Sequence changes in a minibinder against a thioredoxin domain-containing protein

A loop glutamate, ringed by binder side chains, was the most distinctive residue of the site on the target, a thioredoxin domain-containing protein. Structures and the effects of each change were predicted by computer, not measured.

Target sequence: MARTYSIQKMNIGDRAIDFNLLGIDGKYYSLKDFKADALLIIFMANHCPYVRARMDDINMLYSKFHPRLDIVGINSNDPNYEGEGYENMKRFAKEFNVKFPYLFDETQEVARAYGAVCTPDPFLFDKERRLVYHGRINDAMNPDARPTVQIMAENVERVLRGEKIEKPFDPSVGCSIKWRTN

Starting minibinder, 92 residues: GEEEALREYRRLLRRVARAYRELLRRAKRRGKLSWSDIIEVYDAQEDIYNLIKEYGMEEAKRLSRERFKGSEPISNLETAERHLRIFEELAR

Predicted structure:
């Protein structure tokens, strides 16, 4: 899993790109299903230590801000990669008590459209669904690290208050997305 | 060529198996898995993934897909041992 930092393909202010993806609950989800004042889209992976170590922090964000914040996880990894795929997404959600939709980007088109390259790769959108922050959840750069600054929580609060985010790109780090080889 | 790619594939499989055996050794001494151990084994796998992608090794790709279909990610000693067995089988 090559250690990979986020890159900017989407610009700050760009509109969220729509999707129609199967969730772990068997339902299809699109942007219209997320009506909160802030929307956090996180590209995630089942196997990834960077994601797994951060799940408590992500769940805490959801608990703190829902229903003013919607979170949606998207798995865009090759389903044949070790520990990935739709069935493992269900196991992952049970293991980590995930309370938000977790969607299967089987074709990887959504990840490509957003320019997502790692897991976690978080994208924060305002009420108009314009990108206001692309970057790390907190300052823990490795799975074993303990966070000292809750960067995403602070940025969600700014979005909810209609305030400008001073560092709108603050690269996340994680496992590289596993692209299909066919 | 293809013969060189197959030799490198087997070499990388053996390297991954060694990384898993070392992970298990360390984890048993500590009584738990560490994140850095898990990262090490997944990093060792990355070279296999890249080799298959670069050279289009269709048989290696098919075997890996079959052996890992539905497998759980590493989260405890039992899952790590299952993964080790898979890599040992592929390396034979």
């Amino acid at each position: 899993m090559a250690r990979t930092y986020s890159i900017q393909k989407m610009n700050i202010g760009d509109r969220a790109i729509d999707f129609n993806l199967l969730g772990i609950d068997g339902k299809y989800y699109s942007l219209k299903d997320f009506k909160a004042d802030a929307l956090l889209i996180i590209f995630m992976a089942n196997h990834c230590p960077y994601v797994r170590a951060r799940m408590d922090d992500i769940n805490m964000l959801y608990s703190k801000f829902h229903p003013r914040l919607d979170i949606v996880g998207i798995n865009s990894n090759d389903p044949n990669y070790e520990g990935e795929g739709y069935e493992n997404m269900k196991r992952f959600a049970k293991e980590f008590n995930v309370k938000f939709p977790y969607l299967f980007d089987e074709t990887q088109e959504v990840a490509r459209a957003y320019g997502a390259v790692c897991t976690p790769d978080p994208f924060l959108f305002d009420k108009e669904r314009r990108l206001v922050y692309h970057g790390r959840i907190n300052d823990a750069m490795n799975p074993d690290a303990r966070p000292t600054v809750q960067i995403m929580a602070e940025n969600v609060e700014r979005v909810l208050r209609g305030e400008k985010i001073e560092k709108p790109f603050d690269p996340s780090v994680g496992c590289s997305i596993k692209w299909r080889t066919n | 060529g293809e013969e060189e790619a197959l030799r490198e594939y087997r070499r990388l499989l053996r390297r991954v198996a060694r990384a898993y055996r070392e992970l298990l050794r360390r984890a048993k001494r500590r009584g738990k898995l560490s994140w850095s151990d898990i990262i090490e084994v997944y990093d060792a796998q990355e070279d296999i993934y890249n080799l298959i992608k670069e050279y289009g090794m269709e048989e290696a790709k098919r075997l890996s897909r079959e052996r890992f279909k539905g497998s759980e990610p590493i989260s405890n000693l039992e899952t790590a041992e299952r993964h080790l067995r898979i890599f040992e089988e592929l390396a034979r």

That glutamate was target Glu82. Below, target residues are labelled as such, and all others belong to the binder. Each trial modified the best design so far, the parent, which was replaced only when a variant outranked it.

Trial 1 made Gln45Phe in helix 2, where glutamine hydrogen-bonded to target Glu82. Predicted affinity diminished versus the parent. Phenylalanine lay against the glutamate, probably a poor substitute for a polar partner.

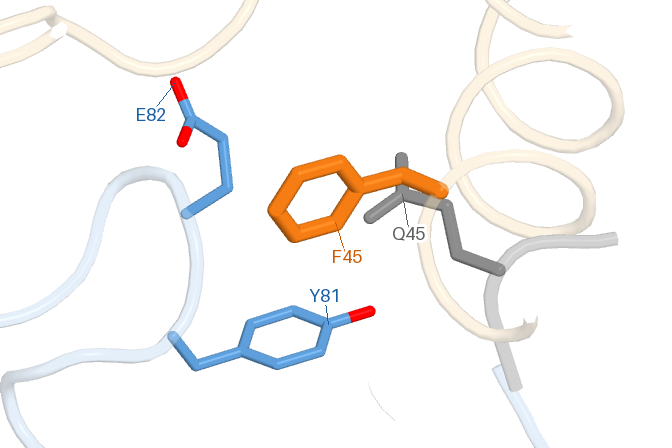
Gln45Phe near target Tyr81 and Glu82, with the old side chain gray, the new one orange and target residues blue. Only one of the repeated predictions is pictured each time, with dashes for its possible hydrogen bonds; the discussion ignores those that don't recur across predictions.

Trial 2 made Glu46Asp+Tyr49Arg+Pro73Ala+Leu77Ile. In helix 2, Glu46 touched target Met1, Ala2 and Lys178, and Tyr49 touched target Tyr81, Lys178 and Trp179. Loop residue Pro73 met target His47 and Gly83, while Leu77 in helix 4 had no lasting contact. The set was predicted to favor binding and was carried forward. Asp46 kept the salt bridge to target Lys178 and hydrogen-bonded to target Tyr81, while Arg49 paired with target Asp78. These polar matches plausibly helped, though no change was isolated.

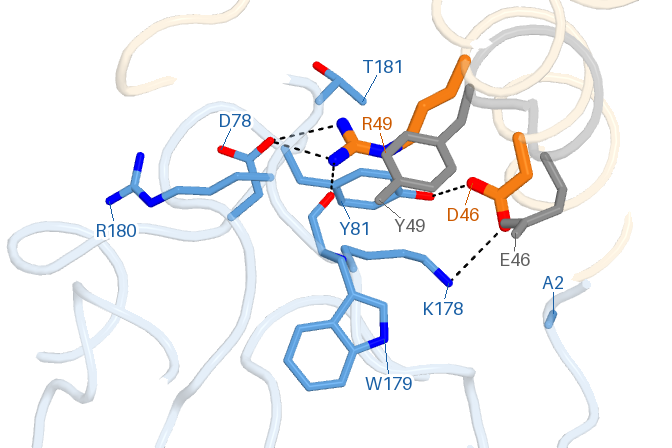
Tyr49Arg and Glu46Asp near target Asp78, Tyr81, Lys178 and Trp179.

Trial 3 made Glu72Val at a loop position resting against target Arg91. Of the two, the parent was by far the better predicted binder. The variant could not be placed reliably, suggesting that a short, branched hydrophobic residue suited neither the loop nor the nearby positive charge.

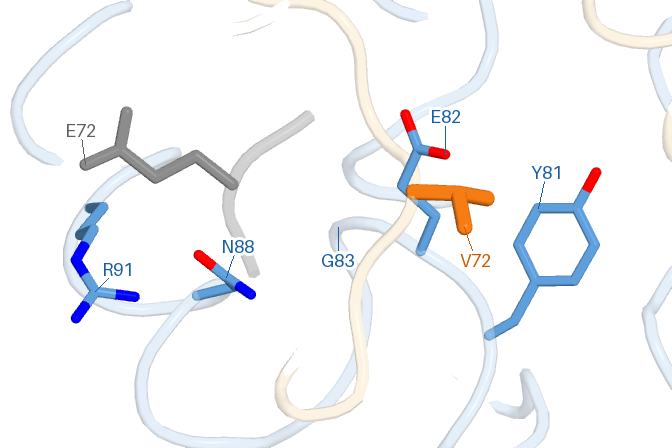
Glu72Val, overlaid on the parent's pose, near target Asn88 and Arg91.

Trial 4 made Asp46Glu+Arg49Tyr+Ser71Thr+Ser75Ile. Asp46 and Arg49 paired with target Lys178 and Asp78, respectively. In the loop, the Ser71 backbone bonded to target Gly83 and Asn88, and Ser75 grazed target Arg52 and Glu95. Modelled affinity fell. The loop contacts persisted, but position 46 lost target Tyr81 and position 49 lost target Asp78, making the reversions the likelier cause.

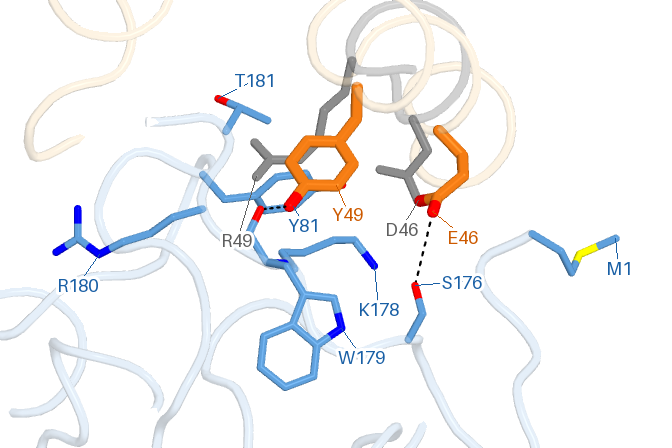
Arg49Tyr and Asp46Glu near target Met1, Tyr81 and Lys178.

Trial 5 made Lys61Arg in helix 3, where lysine hydrogen-bonded to the backbone of target Thr181. The change was computed to be about binding-neutral and was not kept. Arginine engaged the same threonine, apparently doing an equivalent job.

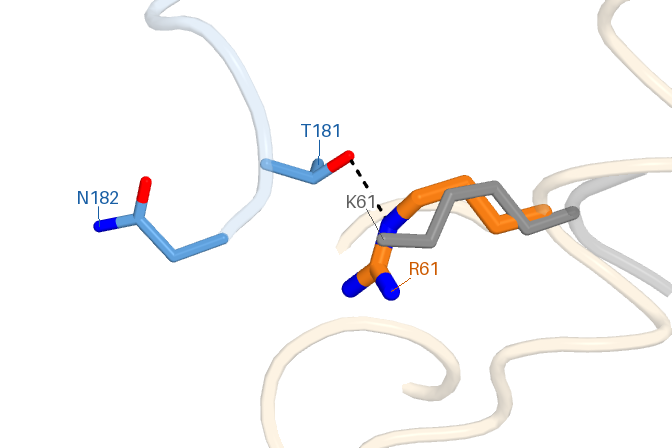
Lys61Arg near target Thr181 and Asn182.

Trial 6 made Ser71Ile, where the backbone bonded to target Gly83 and Asn88. The better predicted binder was the variant, which became the parent. Isoleucine kept the latter bond and packed against target Glu82. That packing may have outweighed the loss of hydrogen bonds from Tyr42 and Gln45 to the glutamate.

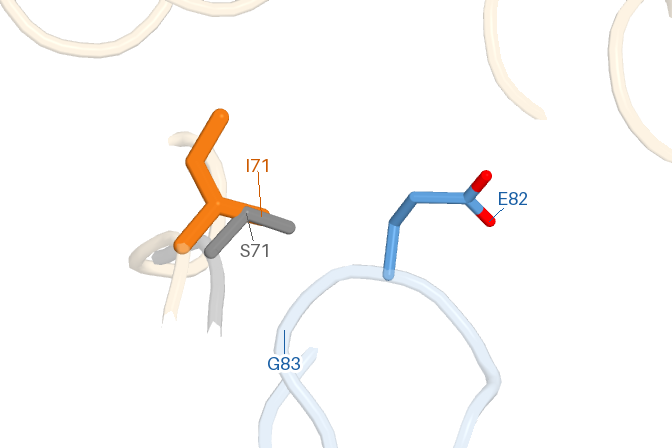
Ser71Ile near target Glu82 and Gly83.

Trial 7 made Ala19Asn in helix 1, at a position without persistent target contact. Predicted affinity improved, and the change was kept. Asparagine also stayed clear of the target. Asp46 gained packing with target Tyr81, and Ala73 with target Gly83, but the contacts offered no direct explanation.

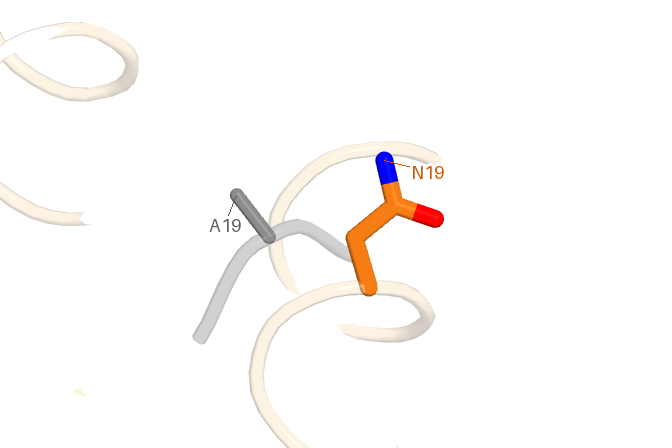
Ala19Asn, with no target residue close enough to draw.

Trial 8 made Lys28Arg+Ser64Arg. Lys28 in helix 1 lay off the interface, and Ser64 in helix 3 only brushed target Glu82. The pair favored modelled binding and was carried forward. Arg64 formed a salt bridge with that glutamate, while Arg49 switched from it to target Asp78 and the target Trp179 backbone. Arg28 found no partner, so Arg64 was the likelier contributor.

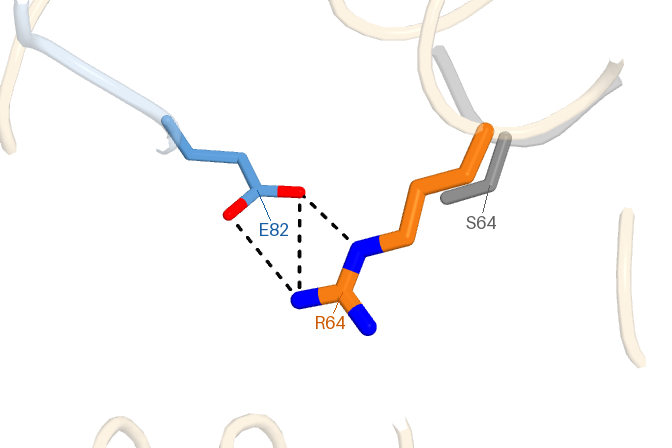
Ser64Arg beside target Glu82.

Trial 9 made Arg49Tyr+Lys61Glu+Phe68Tyr+Lys69Asp. Arg49 engaged target Asp78, Tyr81 and Trp179, Lys61 skimmed the target's C-terminus, Phe68 in helix 3 leaned on target Glu82, and loop residue Lys69 had no regular partner. The parent was the better predicted binder. Tyr49 replaced the salt bridge with a hydrogen bond, and Tyr68 preserved the packing. Removing positive charge near an acidic target loop may have been the cost.

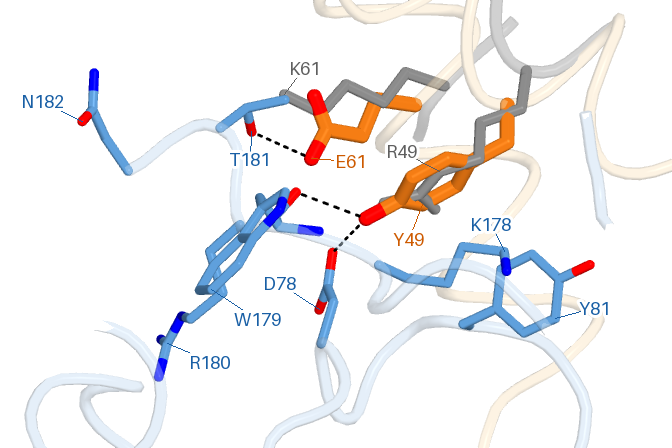
Arg49Tyr and Lys61Glu near target Asp78, Tyr81 and Thr181.

Trial 10 made Ile39Leu+Arg49Gln+Arg64Asp+Phe68Leu. Ile39 in helix 2 touched target Met1, Pro49 and Pro143, the arginines paired with target Asp78 and Glu82, and Phe68 lay against the latter. Expected affinity diminished sharply. Leu39 stayed packed, but both salt bridges vanished and Leu68 scarcely reached the target. Together these losses probably loosened the hold on the acidic loop.

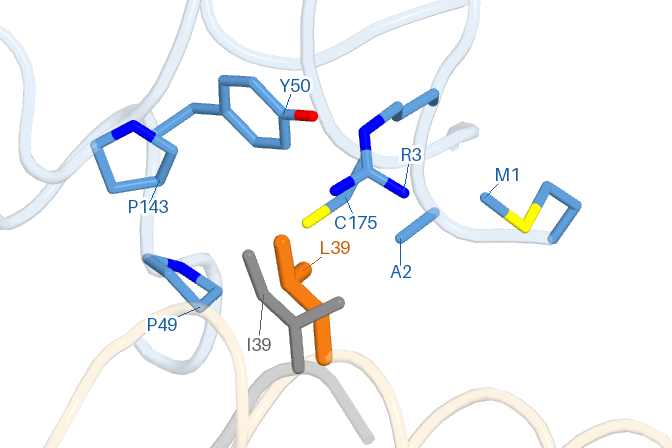
Ile39Leu near target Met1, Pro49, Tyr50 and Pro143.

Trial 11 made Asp46Glu+Arg49Trp+Arg64Ser+Ala73Val. Asp46 bonded to target Met1 and Tyr81, the arginines held target Asp78 and Glu82, and Ala73 touched target His47. The set was predicted to disfavor binding strongly. Glu46 paired with target Lys178 and Val73 packed more widely, but this apparently could not offset losing both arginine salt bridges and that between Glu72 and target Arg91.

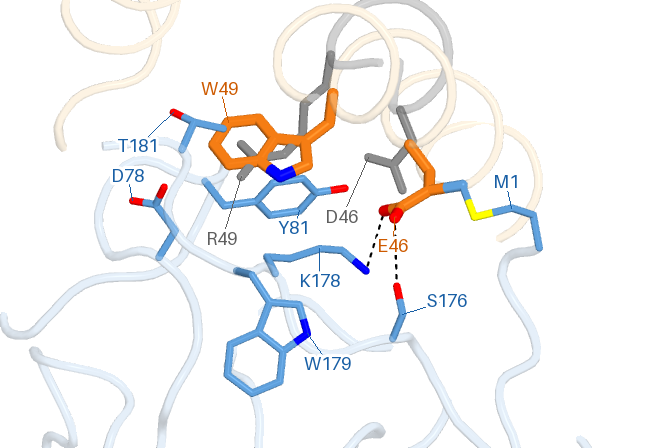
Asp46Glu and Arg49Trp near target Asp78, Tyr81 and Lys178.

Trial 12 made Tyr42Glu in helix 2, where the ring sat among target Met1, His47 and Tyr81. The parent was much the better modelled binder. Glutamate bonded to target His47 and paired with target Lys178, suggesting that aromatic packing was worth more here than new polar links.

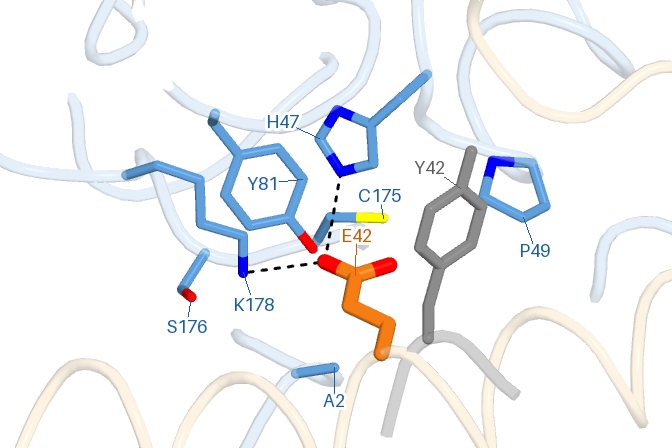
Tyr42Glu near target His47, Tyr81 and Lys178.

Trial 13 made Asp46Ser+Arg65Gln. Asp46 bonded to target Met1 and Tyr81, and Arg65 in helix 3 rested on target Asn80. Computed affinity dropped steeply. Gln65 kept its contact, whereas Ser46 lost the tyrosine, perhaps because serine was too short. Glu72 also lost its salt bridge.

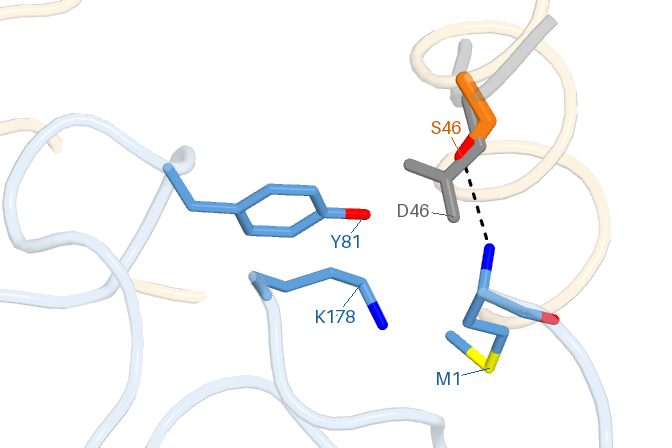
Asp46Ser near target Met1, Tyr81 and Lys178.

Trial 14 made Trp35Phe+Val41Ala+Arg64Ser+Phe68Tyr. In helix 2, Trp35 covered target Pro49, Arg52, Ala53, Pro143 and Asp144, while Val41 lay off the interface. Arg64 and Phe68 met target Glu82. The set disfavored predicted binding. Both new rings retained the old partners, so the missing Arg64 salt bridge was a plausible cause, although the smaller ring at position 35 could also have mattered.

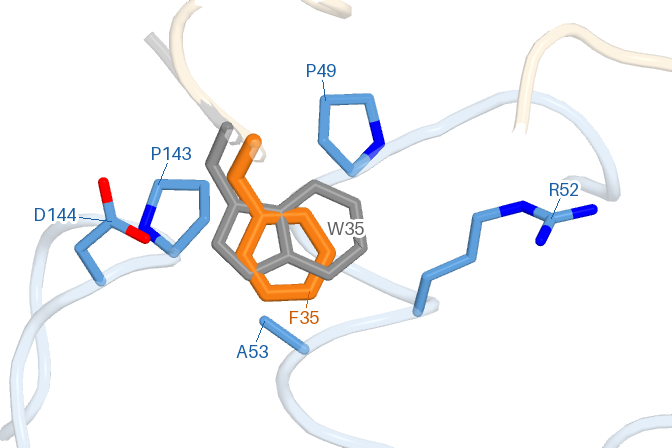
Trp35Phe near target Pro49, Arg52 and Pro143.

Trial 15 made Phe68Ile+Gly70Gln. Phe68 lay against target Glu82, and loop residue Gly70 grazed target Asn88 and Arg91. The parent was the better predicted binder by a wide margin. Contacts changed little and did not explain this; the flat ring or glycine's backbone freedom may have been needed.

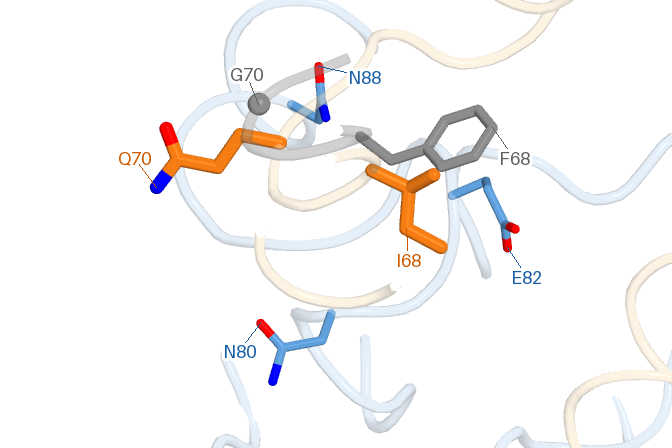
Phe68Ile and Gly70Gln near target Asn80, Glu82 and Asn88.

Trial 16 made Glu72Gly, where glutamate formed a salt bridge with target Arg91. Predicted affinity diminished. Glycine only brushed target Gly83 and Asn88. Together with the valine result, this suggested a preference for an acid facing the arginine.

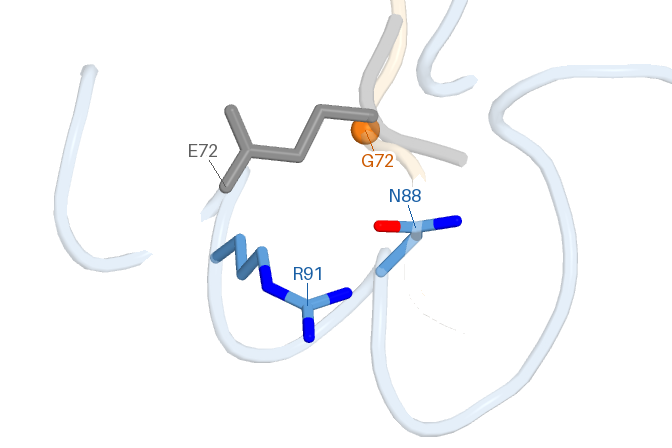
Glu72Gly near target Asn88 and Arg91.

Trial 17 made Asp46Asn+Ser75Asp. Asp46 bonded to target Met1 and Tyr81, and Ser75 lightly touched target Arg52 and Glu95. The pair strongly disfavored modelled binding. Asn46 kept only the tyrosine bond, and Asp75 paired with the arginine but approached the glutamate. Charge repulsion, the weakened anchor at position 46, or both could have been responsible.

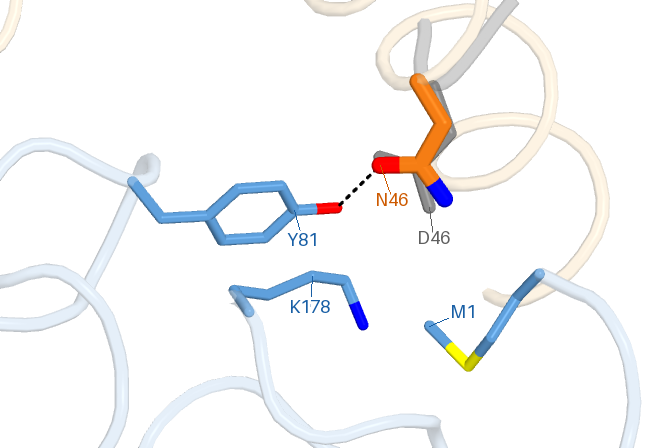
Asp46Asn near target Met1, Tyr81 and Lys178.

Trial 18 made Tyr42Gln, where tyrosine contacted target Met1, His47 and Tyr81. Of the two, the parent was expected to bind far better. Glutamine reached target His47 and Pro49, but Ile39, Asp43 and Asp46 lost contacts with target Met1. As with the glutamate variant, this suggested that the ring helped seat the target's N-terminus.

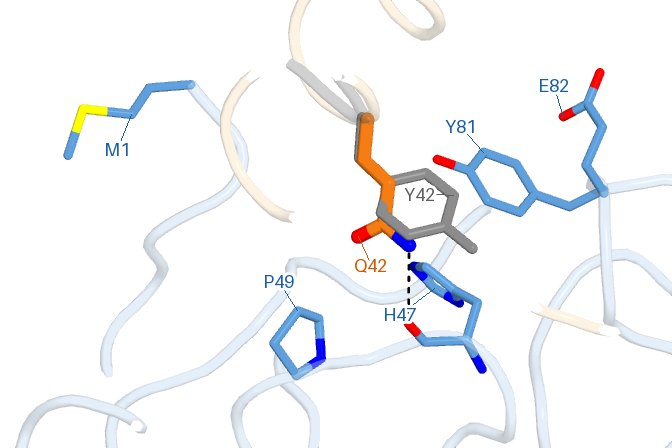
Tyr42Gln near target Met1, His47, Pro49 and Tyr81.

The best design came from trial 8 and carried Ala19Asn+Lys28Arg+Glu46Asp+Tyr49Arg+Ser64Arg+Ser71Ile+Pro73Ala+Leu77Ile. It ranked far above the start, with a confidently predicted interface.

Final sequence: GEEEALREYRRLLRRVARNYRELLRRARRRGKLSWSDIIEVYDAQDDIRNLIKEYGMEEAKRLRRERFKGIEAISNIETAERHLRIFEELAR

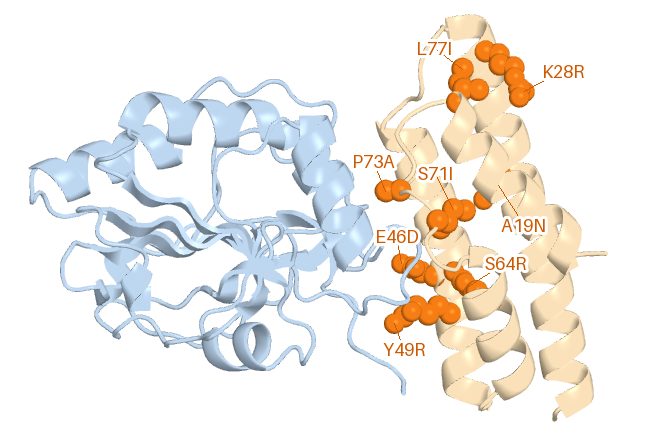
The final complex, with the target pale blue, the binder pale orange and side chains differing from the start as orange spheres.

Overall, the predictions favored complementary charges around a packed center: arginines at 49 and 64 facing target Asp78 and Glu82, glutamate at 72 facing target Arg91, and aspartate at 46 linking target Met1 and Tyr81. For packing, they favored tyrosine at 42 and isoleucine at 71, with Phe68 against target Glu82 and with Trp35 and Ile39 over target Pro49 and Pro143. Of these positions, only 42, 71 and 72 were tested alone, so the others remained less certain. The predictions argued against glutamate or glutamine at 42, phenylalanine at 45, valine or glycine at 72, and combinations that removed Asp46, Arg49, Arg64 or Phe68.